Q: The target is a tail protein from Bacillaceae, or possibly one domain of it, with this sequence: MSKTIGEAYNEIINKVIEILNAERVEGGKLEGVKRIIRGDRTKGVIKPPVIWVYQDQITSEEITSRKERKTLPLILVAVYQSNDPEKGHINSTDLVDKALNIVLKDRQLGGFSYIYDIKSGPFEPSSPLFADESGVYGAGATVNILFDIIRD

The starting design is a 64-residue minibinder: PKSRIKQAIAEPKFRVIVYQKDPNNEEDIEKVKKAAEYYSKRSGIPYEELMEVAEEVFKEKEEQ

Computed backbone of the complex, before any changes:
Amino acid sequence: MSKTIGEAYNEIINKVIEILNAERVEGGKLEGVKRIIRGDRTKGVIKPPVIWVYQDQITSEEITSRKERKTLPLILVAVYQSNDPEKGHINSTDLVDKALNIVLKDRQLGGFSYIYDIKSGPFEPSSPLFADESGVYGAGATVNILFDIIRD
Amino acid sequence: PKSRIKQAIAEPKFRVIVYQKDPNNEEDIEKVKKAAEYYSKRSGIPYEELMEVAEEVFKEKEEQ
């Protein structure tokens, strides 16, 4: 039985959330992060620092008549709050970079046989263009997860 | 059309900014409207969608 797009999609996102959450422990790379949030299911109150995981449109490439390669862009967003603008910009950018590197560390997310590769995409450091007096800073990174769907 | 990553950054920032505001304070409501206008122009997210997000955030604050 081949895996559906919906099954693979949810397994991948849930695993990314799990991997990131595992680093929120004391001494972990994401120590101090309050939540890792799946952006399509998020409600309400979020206390920084937080990381959102958004998904973008899945695209497809036919490899054979029975094999399609999907690209799932995941967008990681780190939001940080600070009274010091320099710290706000630096720390939000550094936080999302740490999240990106955690996901990139294992190109099959701990052994998903249907994952072909994981590649970094666009990176958006914290920018003064979106800065205001709120003390809220954000940065983003894209990780592209390529996975194969086999049709028997 | 604005970059998808810029849109994805703007919404979470806006949610946190709105959470910091008092929906019963007229000055704070004007700040939310100005922030929604600002992030709409920078991200390409429609102003109306950001104001719907703001209403959602305020509703959830009331439930706390």

How does it sit on the target?

A: Its first helix lies across the target's strands. Binder I5, A8, I9 and P12 cover a largely nonpolar surface that includes target W52, Y54, I75, V77 and G140, while binder R4 and K6 form salt bridges with target D56 and E124. Farther along, binder K13, V16 and I17 gather around target V136, and binder Y19 meets target V45. The second helix rests against target F130, and the third reaches target K43 and G44. All structures and binding effects described here are computed predictions, not measurements.

Q: The first step is K13D/Y38R/E56T. Binder K13 lies against target V136, Y137 and G138, Y38 touches F130 and hydrogen-bonds to the L129 backbone, and E56 only grazes T42. What happens?

A: The modelled interaction gets weaker. D13 keeps V136 and hydrogen-bonds to the G138 backbone but loses Y137, R38 hardly reaches the target, and T56 makes no lasting contact. Reduced nonpolar coverage may be responsible, though no single substitution can be blamed.

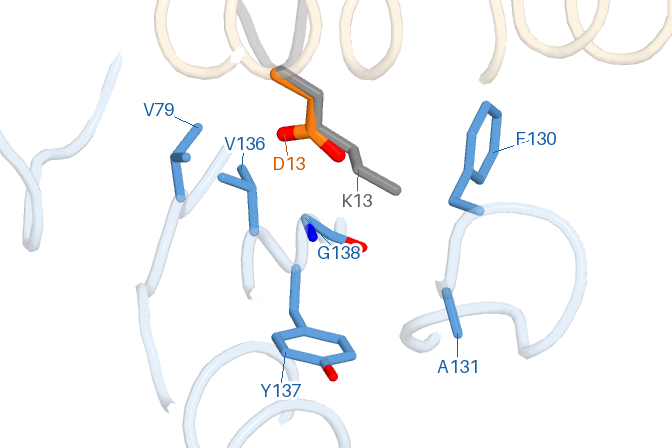
K13D near target V136, Y137 and G138, with the old side chain gray, the new one orange and target residues blue. Throughout, dashed lines are the polar contacts of just the one model drawn; the text goes by what most predictions agree on, which may be fewer bonds.

Q: What about K13M alone, at that same patch of target V136, Y137 and G138?

A: It is predicted to strengthen binding. M13 keeps those contacts and adds target F130, while binder Y38 gains target A131 and D132. Methionine offers lysine's reach without the charge, which probably suits this nonpolar spot. This becomes the parent sequence, the best so far, on which further steps are built and judged.

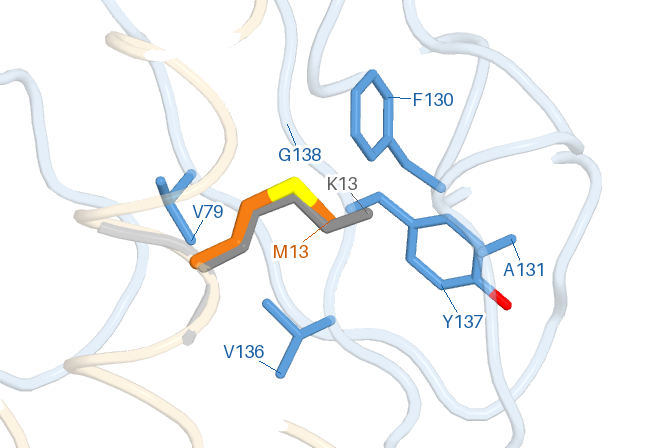
K13M among target F130, V136, Y137 and G138.

Q: Binder Y19 rests on target V45 and I46. How does Y19S fare?

A: Predicted binding is weaker, so tyrosine stays. Serine only skims those two residues, and is probably too small to cover them as an aromatic ring does.

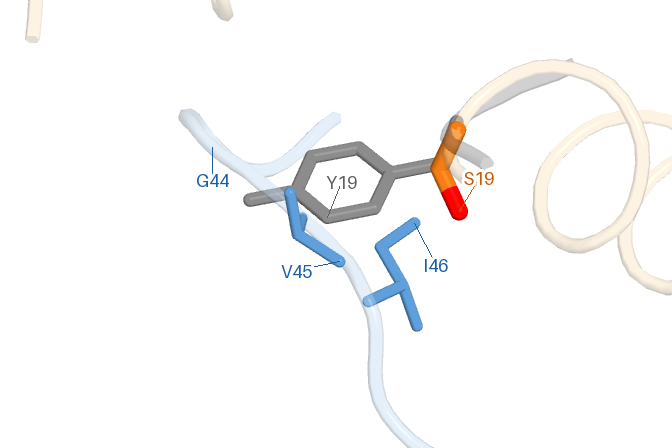
Y19S beside target V45 and I46.

Q: Next is I9Q. The isoleucine spans target V77, E124 and the stretch from G138 to G140.

A: This is expected to reduce affinity and is dropped. Of those partners, Q9 retains only V77, and binder M13 loses target F130. Glycine and alanine leave a shallow floor on the target that a branched hydrophobic side chain likely fills better than a polar amide.

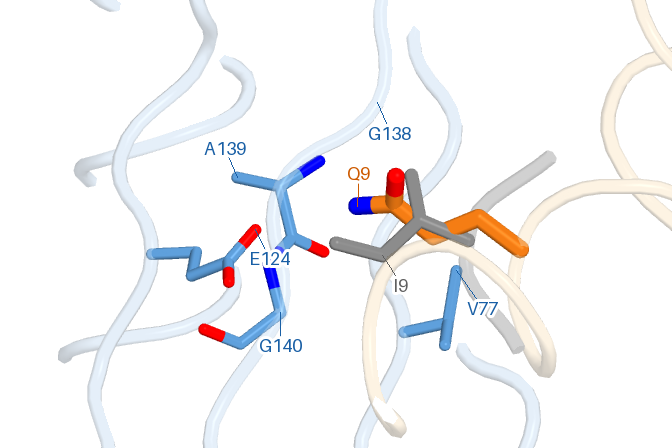
I9Q over target V77, E124 and G138 to G140.

Q: And I5N, where the isoleucine contacts target I75, E124, G140 and A141?

A: The modelled interaction weakens, and the parent sequence stands. N5 still touches E124 and hydrogen-bonds to target T142, but gives up I75, G140 and A141. The new bond apparently cannot repay the lost hydrophobic contact.

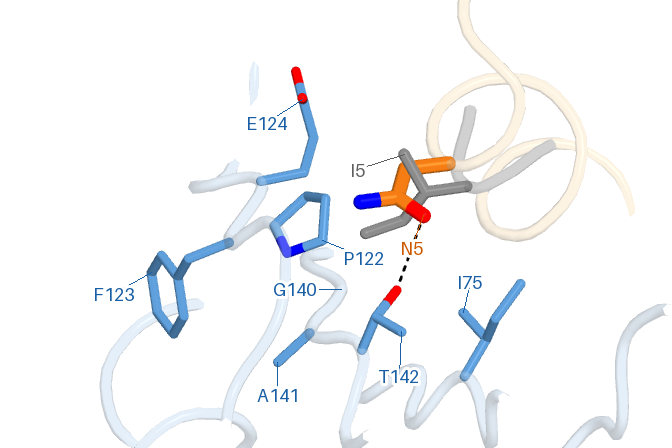
I5N near target I75, E124, G140 and T142.

Q: In V16Y/Y38M, the valine sits among target P48, W52, V79 and V136, and the tyrosine runs along the loop from L129 to D132. What follows?

A: The pair is predicted to diminish binding and is not kept. Y16 reaches target V45 and hydrogen-bonds to Q81, but leaves W52 and V79. M38 loses the tyrosine's backbone hydrogen bonds. Binder P12, M13 and I17 also shed contacts, so the bulky ring may unseat the helix, although the two effects are not separated.

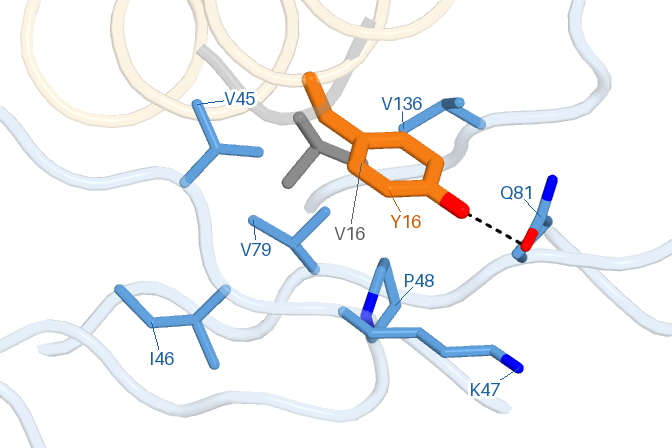
V16Y among target V45, P48, V79, Q81 and V136.

Q: Binder A10 is just within reach of target F130. What does A10I do?

A: Predicted binding is about the same, so alanine remains. I10 settles against F130, but binder Y38 loses its side-chain packing along that loop. One contact seems to be traded for another.

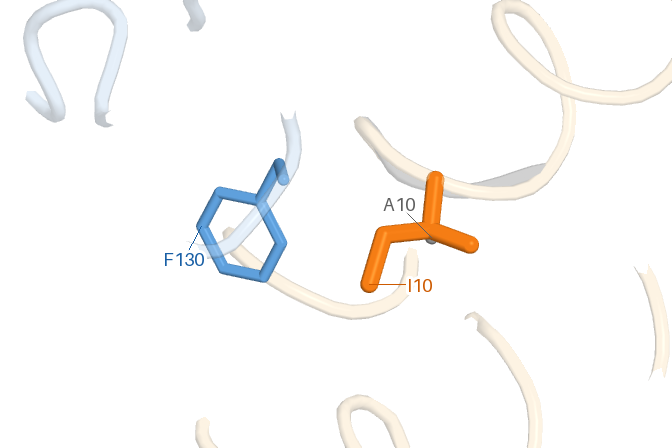
A10I next to target F130.

Q: Then comes I5L/R15I. I5 covers target I75, E124, G140 and A141, while R15 brushes T42 and W52.

A: Together they are expected to enhance affinity, and both enter the parent sequence. L5 keeps E124 and G140, exchanging I75 and A141 for P122 and F123. I15 lies against W52, and binder A10 and S43 gain target F130. A better hydrophobic fit is plausible, but this step cannot apportion the credit.

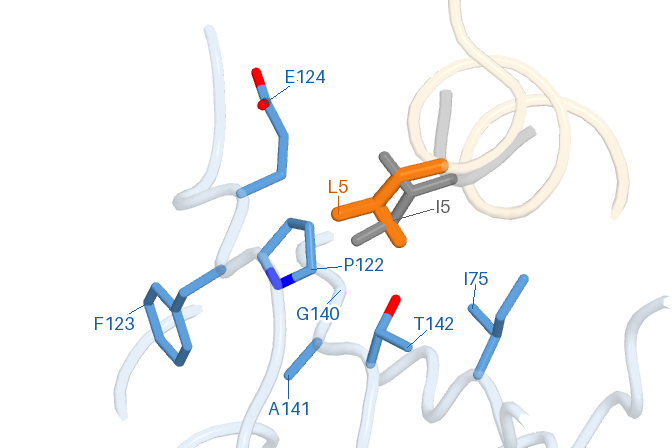
I5L near target I75, P122, F123, E124 and G140.

Q: Binder Y38 hydrogen-bonds to the backbone of target L129 and A131 and touches F130, A131 and D132. What is the effect of Y38N?

A: The modelled interaction hardly changes, and the parent sequence keeps its tyrosine. N38 makes only glancing contact with L129 and F130, and binder Y39 loses a hydrogen bond to the F130 backbone. These loop contacts seem to contribute less than their appearance suggests.

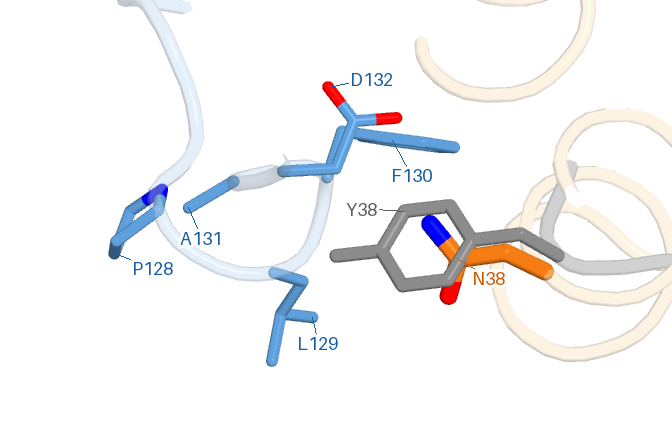
Y38N along the target loop from P128 to D132.

Q: Consider R4L/K6D/Q64S. R4 and K6 form salt bridges with target D56 and E124, and Q64 hydrogen-bonds to the G44 backbone.

A: Predicted binding is far weaker, and all three are discarded. L4 touches D56 and I75 but cannot pair charges, D6 puts a negative charge beside E124, and S64 scarcely reaches G44. Losing the salt bridges while adding repulsion is the likely cause, with each substitution's share unknown.

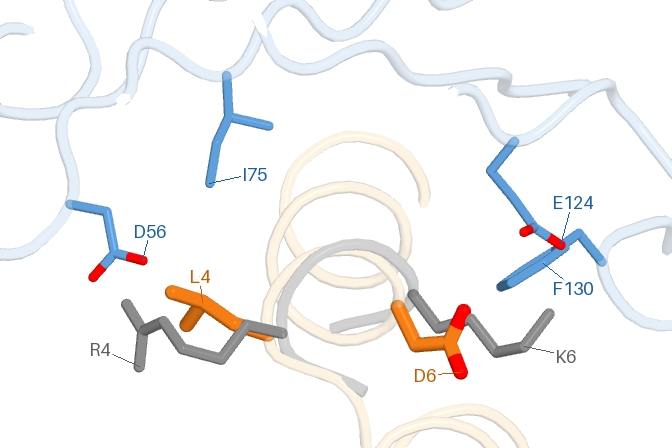
R4L/K6D near target D56, I75 and E124.

Q: What about Y38N/R42G? Y38 lines the target loop from L129 to D132, while binder R42 touches L129 and F130 and hydrogen-bonds to the L129 backbone.

A: Expected affinity stays roughly level, and neither is adopted. N38 has no persistent contact, and G42 only grazes F130. This suggests that neither original side chain is an essential anchor.

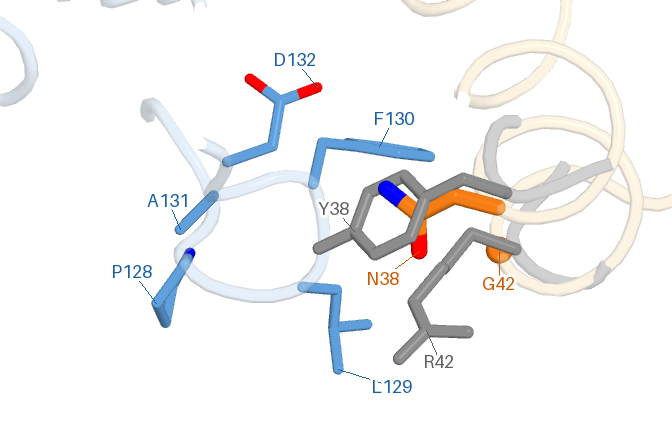
Y38N/R42G beside target L129, F130, A131 and D132.

Q: Binder A8 touches target I75. How does A8Q turn out?

A: It makes little difference to predicted binding and is left out. Q8 keeps I75 and hydrogen-bonds to target D56. There is room for a longer side chain, but its bond may merely replace one with water.

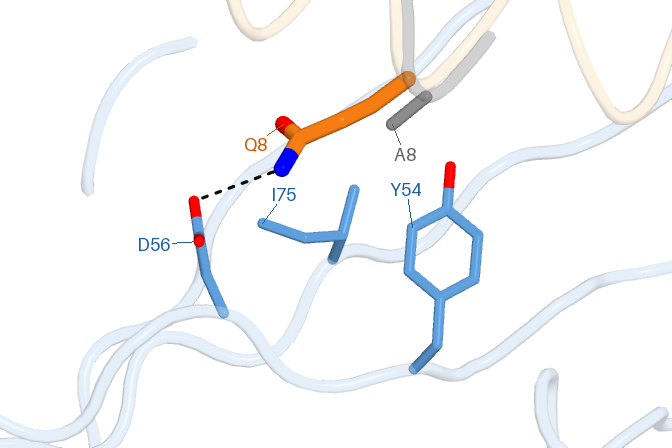
A8Q near target Y54, D56 and I75.

Q: K6A/I15R changes the lysine paired with target E124 and the isoleucine lying on W52. What is the result?

A: The combination is predicted to weaken binding, so the parent sequence holds. A6 loses steady contact, R15 only brushes target T42, and binder A10 and M13 slip off target F130. Either the missing salt bridge or the lost W52 contact could contribute.

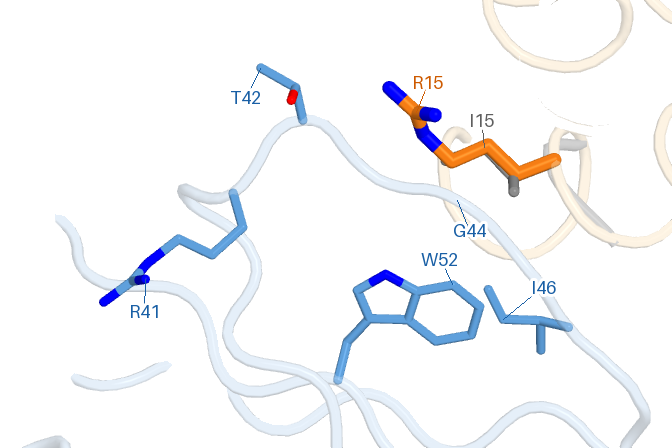
I15R near target T42, I46 and W52.

Q: Now P12S/Y38H/E60D. P12 sits on target W52, Y54 and V77, Y38 follows the loop from L129 to D132, and E60 forms a salt bridge with target R41.

A: The modelled interaction gets stronger, and all three are carried forward. S12 keeps W52 and V77 and hydrogen-bonds to Y54. H38 bonds to the backbone of F130 and A131. D60 gives up the salt bridge, but hydrogen-bonds to target T42 and touches K43. Replacing a proline inside the helix may also let it settle better, as binder A8, I9 and I15 find new partners. Which substitution matters most is unresolved.

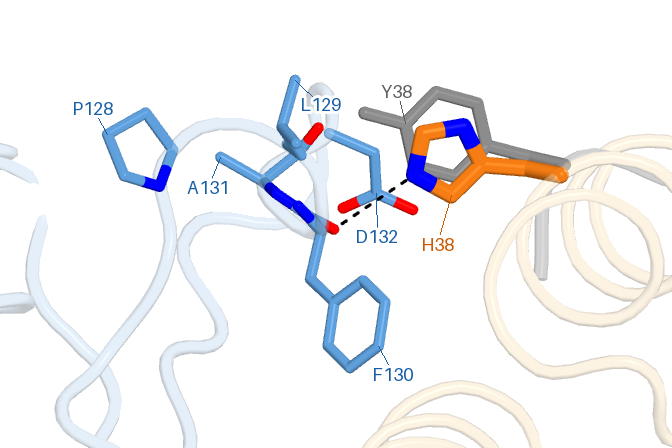
Y38H along target L129, F130, A131 and D132.

Q: In A35S/H38N/R42G, A35 has no lasting target contact, while H38 and R42 hydrogen-bond to the backbone of the target's F130 loop. What changes?

A: Predicted binding remains similar, and the parent sequence is retained. S35, N38 and G42 make only fleeting contact with that loop. Its exposed backbone can presumably bond to water instead at little cost.

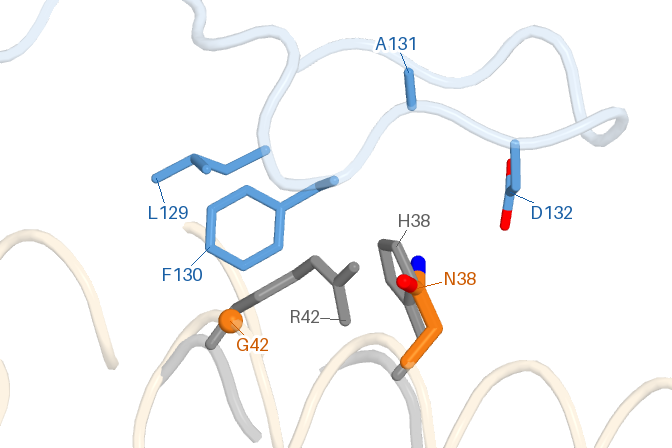
H38N/R42G beside target L129, F130, A131 and D132.

Q: And I15R/H38N/R42G, which changes those two loop-binding residues along with the isoleucine touching target I46 and W52?

A: No clear shift in affinity is expected, and none is kept. N38 and G42 largely release the loop, while R15 lies against target T42 and W52. Arginine's long stem may stand in for isoleucine here. That tolerance points toward K6A as the costly half of K6A/I15R, although the parent sequence differed then.

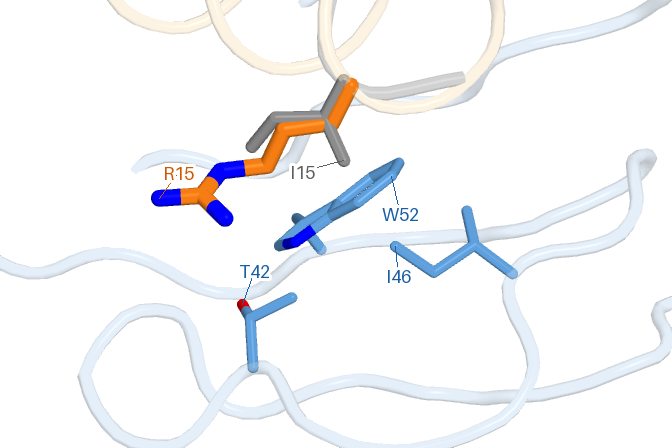
I15R near target T42, I46 and W52.

Q: What of I15R/Y19S? I15 contacts target I46 and W52, and Y19 covers V45 and I46.

A: This step is predicted to diminish binding and is set aside. R15 keeps W52 and forms a salt bridge with target D40. S19 still touches V45 and I46 and hydrogen-bonds to the I46 backbone, but binder D60 loses target T42 and K43. Given the earlier result for Y19S alone, removal of the ring is the likelier cause.

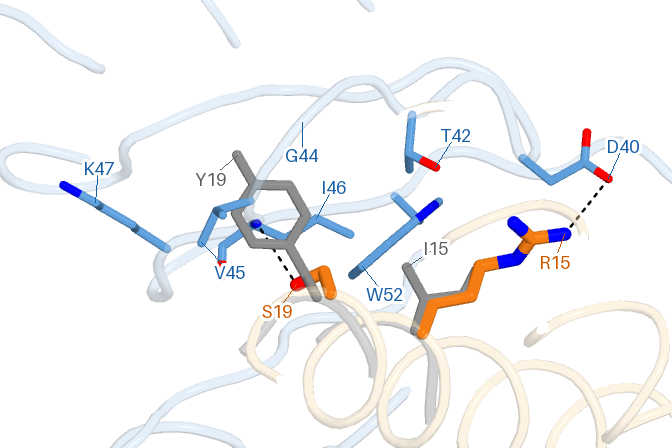
I15R/Y19S near target D40, V45, I46 and W52.

Q: Binder R42 hydrogen-bonds to the target's L129 backbone and touches F130. What does R42G do by itself?

A: The modelled interaction is essentially unchanged, and arginine stays. G42 has little contact with F130, while binder H38 shifts from target D132 onto F130. The arginine appears dispensable.

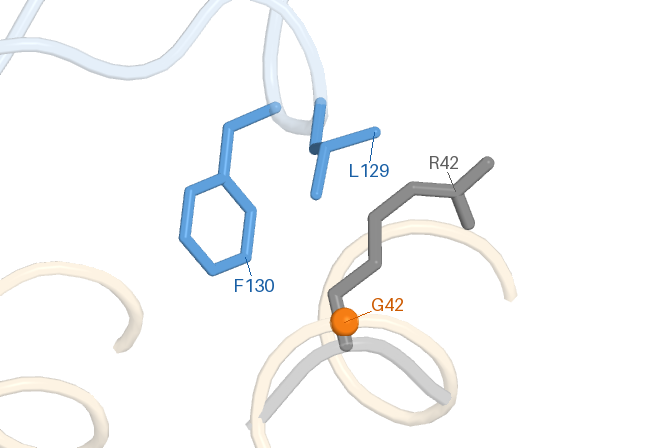
R42G beside target L129 and F130.

Q: And H38N/R42G, replacing the histidine bonded to the backbone of target F130 and A131 as well as the arginine bonded to L129?

A: Predicted binding is again about equal, leaving the parent sequence as it is. Both new residues merely skim the loop, consistent with a minor role for these positions.

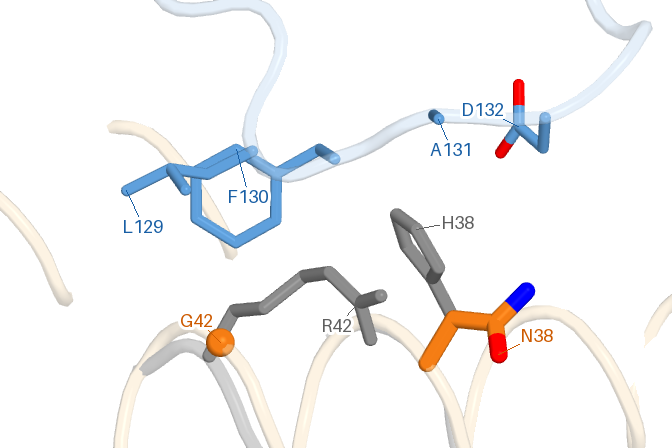
H38N/R42G along the target loop from L129 to D132.

Q: Which design comes out best overall?

A: The one carrying I5L/P12S/K13M/R15I/Y38H/E60D. Its predicted binding is far stronger than the starting design's, and its interface is modelled with confidence.

Its sequence is: PKSRLKQAIAESMFIVIVYQKDPNNEEDIEKVKKAAEHYSKRSGIPYEELMEVAEEVFKDKEEQ

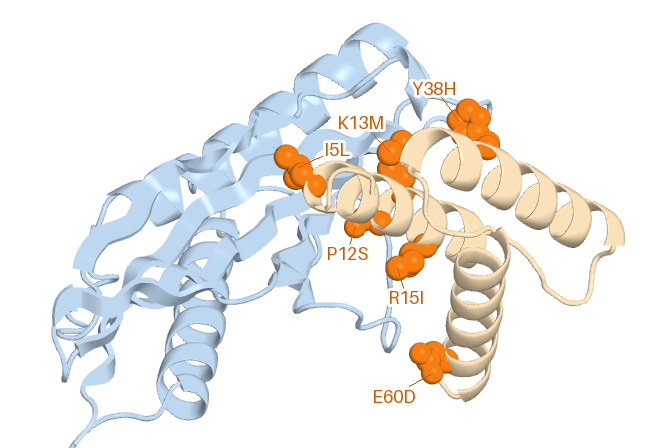
The final complex, with the target pale blue, the binder pale orange and side chains that differ from the start as orange spheres.

Q: What does this target want from a binder?

A: The predictions favor a helix with a hydrophobic face laid across the target's strands. That means leucine or isoleucine at binder position 5, isoleucine at 9 over target V77 and G138 to G140, and methionine at 13 between target F130 and V136. Tyrosine at 19 is favored for covering target V45 and I46, and a compact valine at 16 seems suitable. Positive charges at binder positions 4 and 6 complement target D56 and E124, although that evidence comes from combined substitutions.

Binder S12, H38 and D60 are supported only as a group. Positions 8, 10, 15, 38 and 42 tolerate some change, and extra contacts from 8 or 10 bring no predicted gain. The models argue against polar amides at 5 or 9, serine at 19, a negative charge facing target E124, and possibly a bulky ring at 16. A new hydrogen bond is not expected to make up for lost hydrophobic coverage on this surface.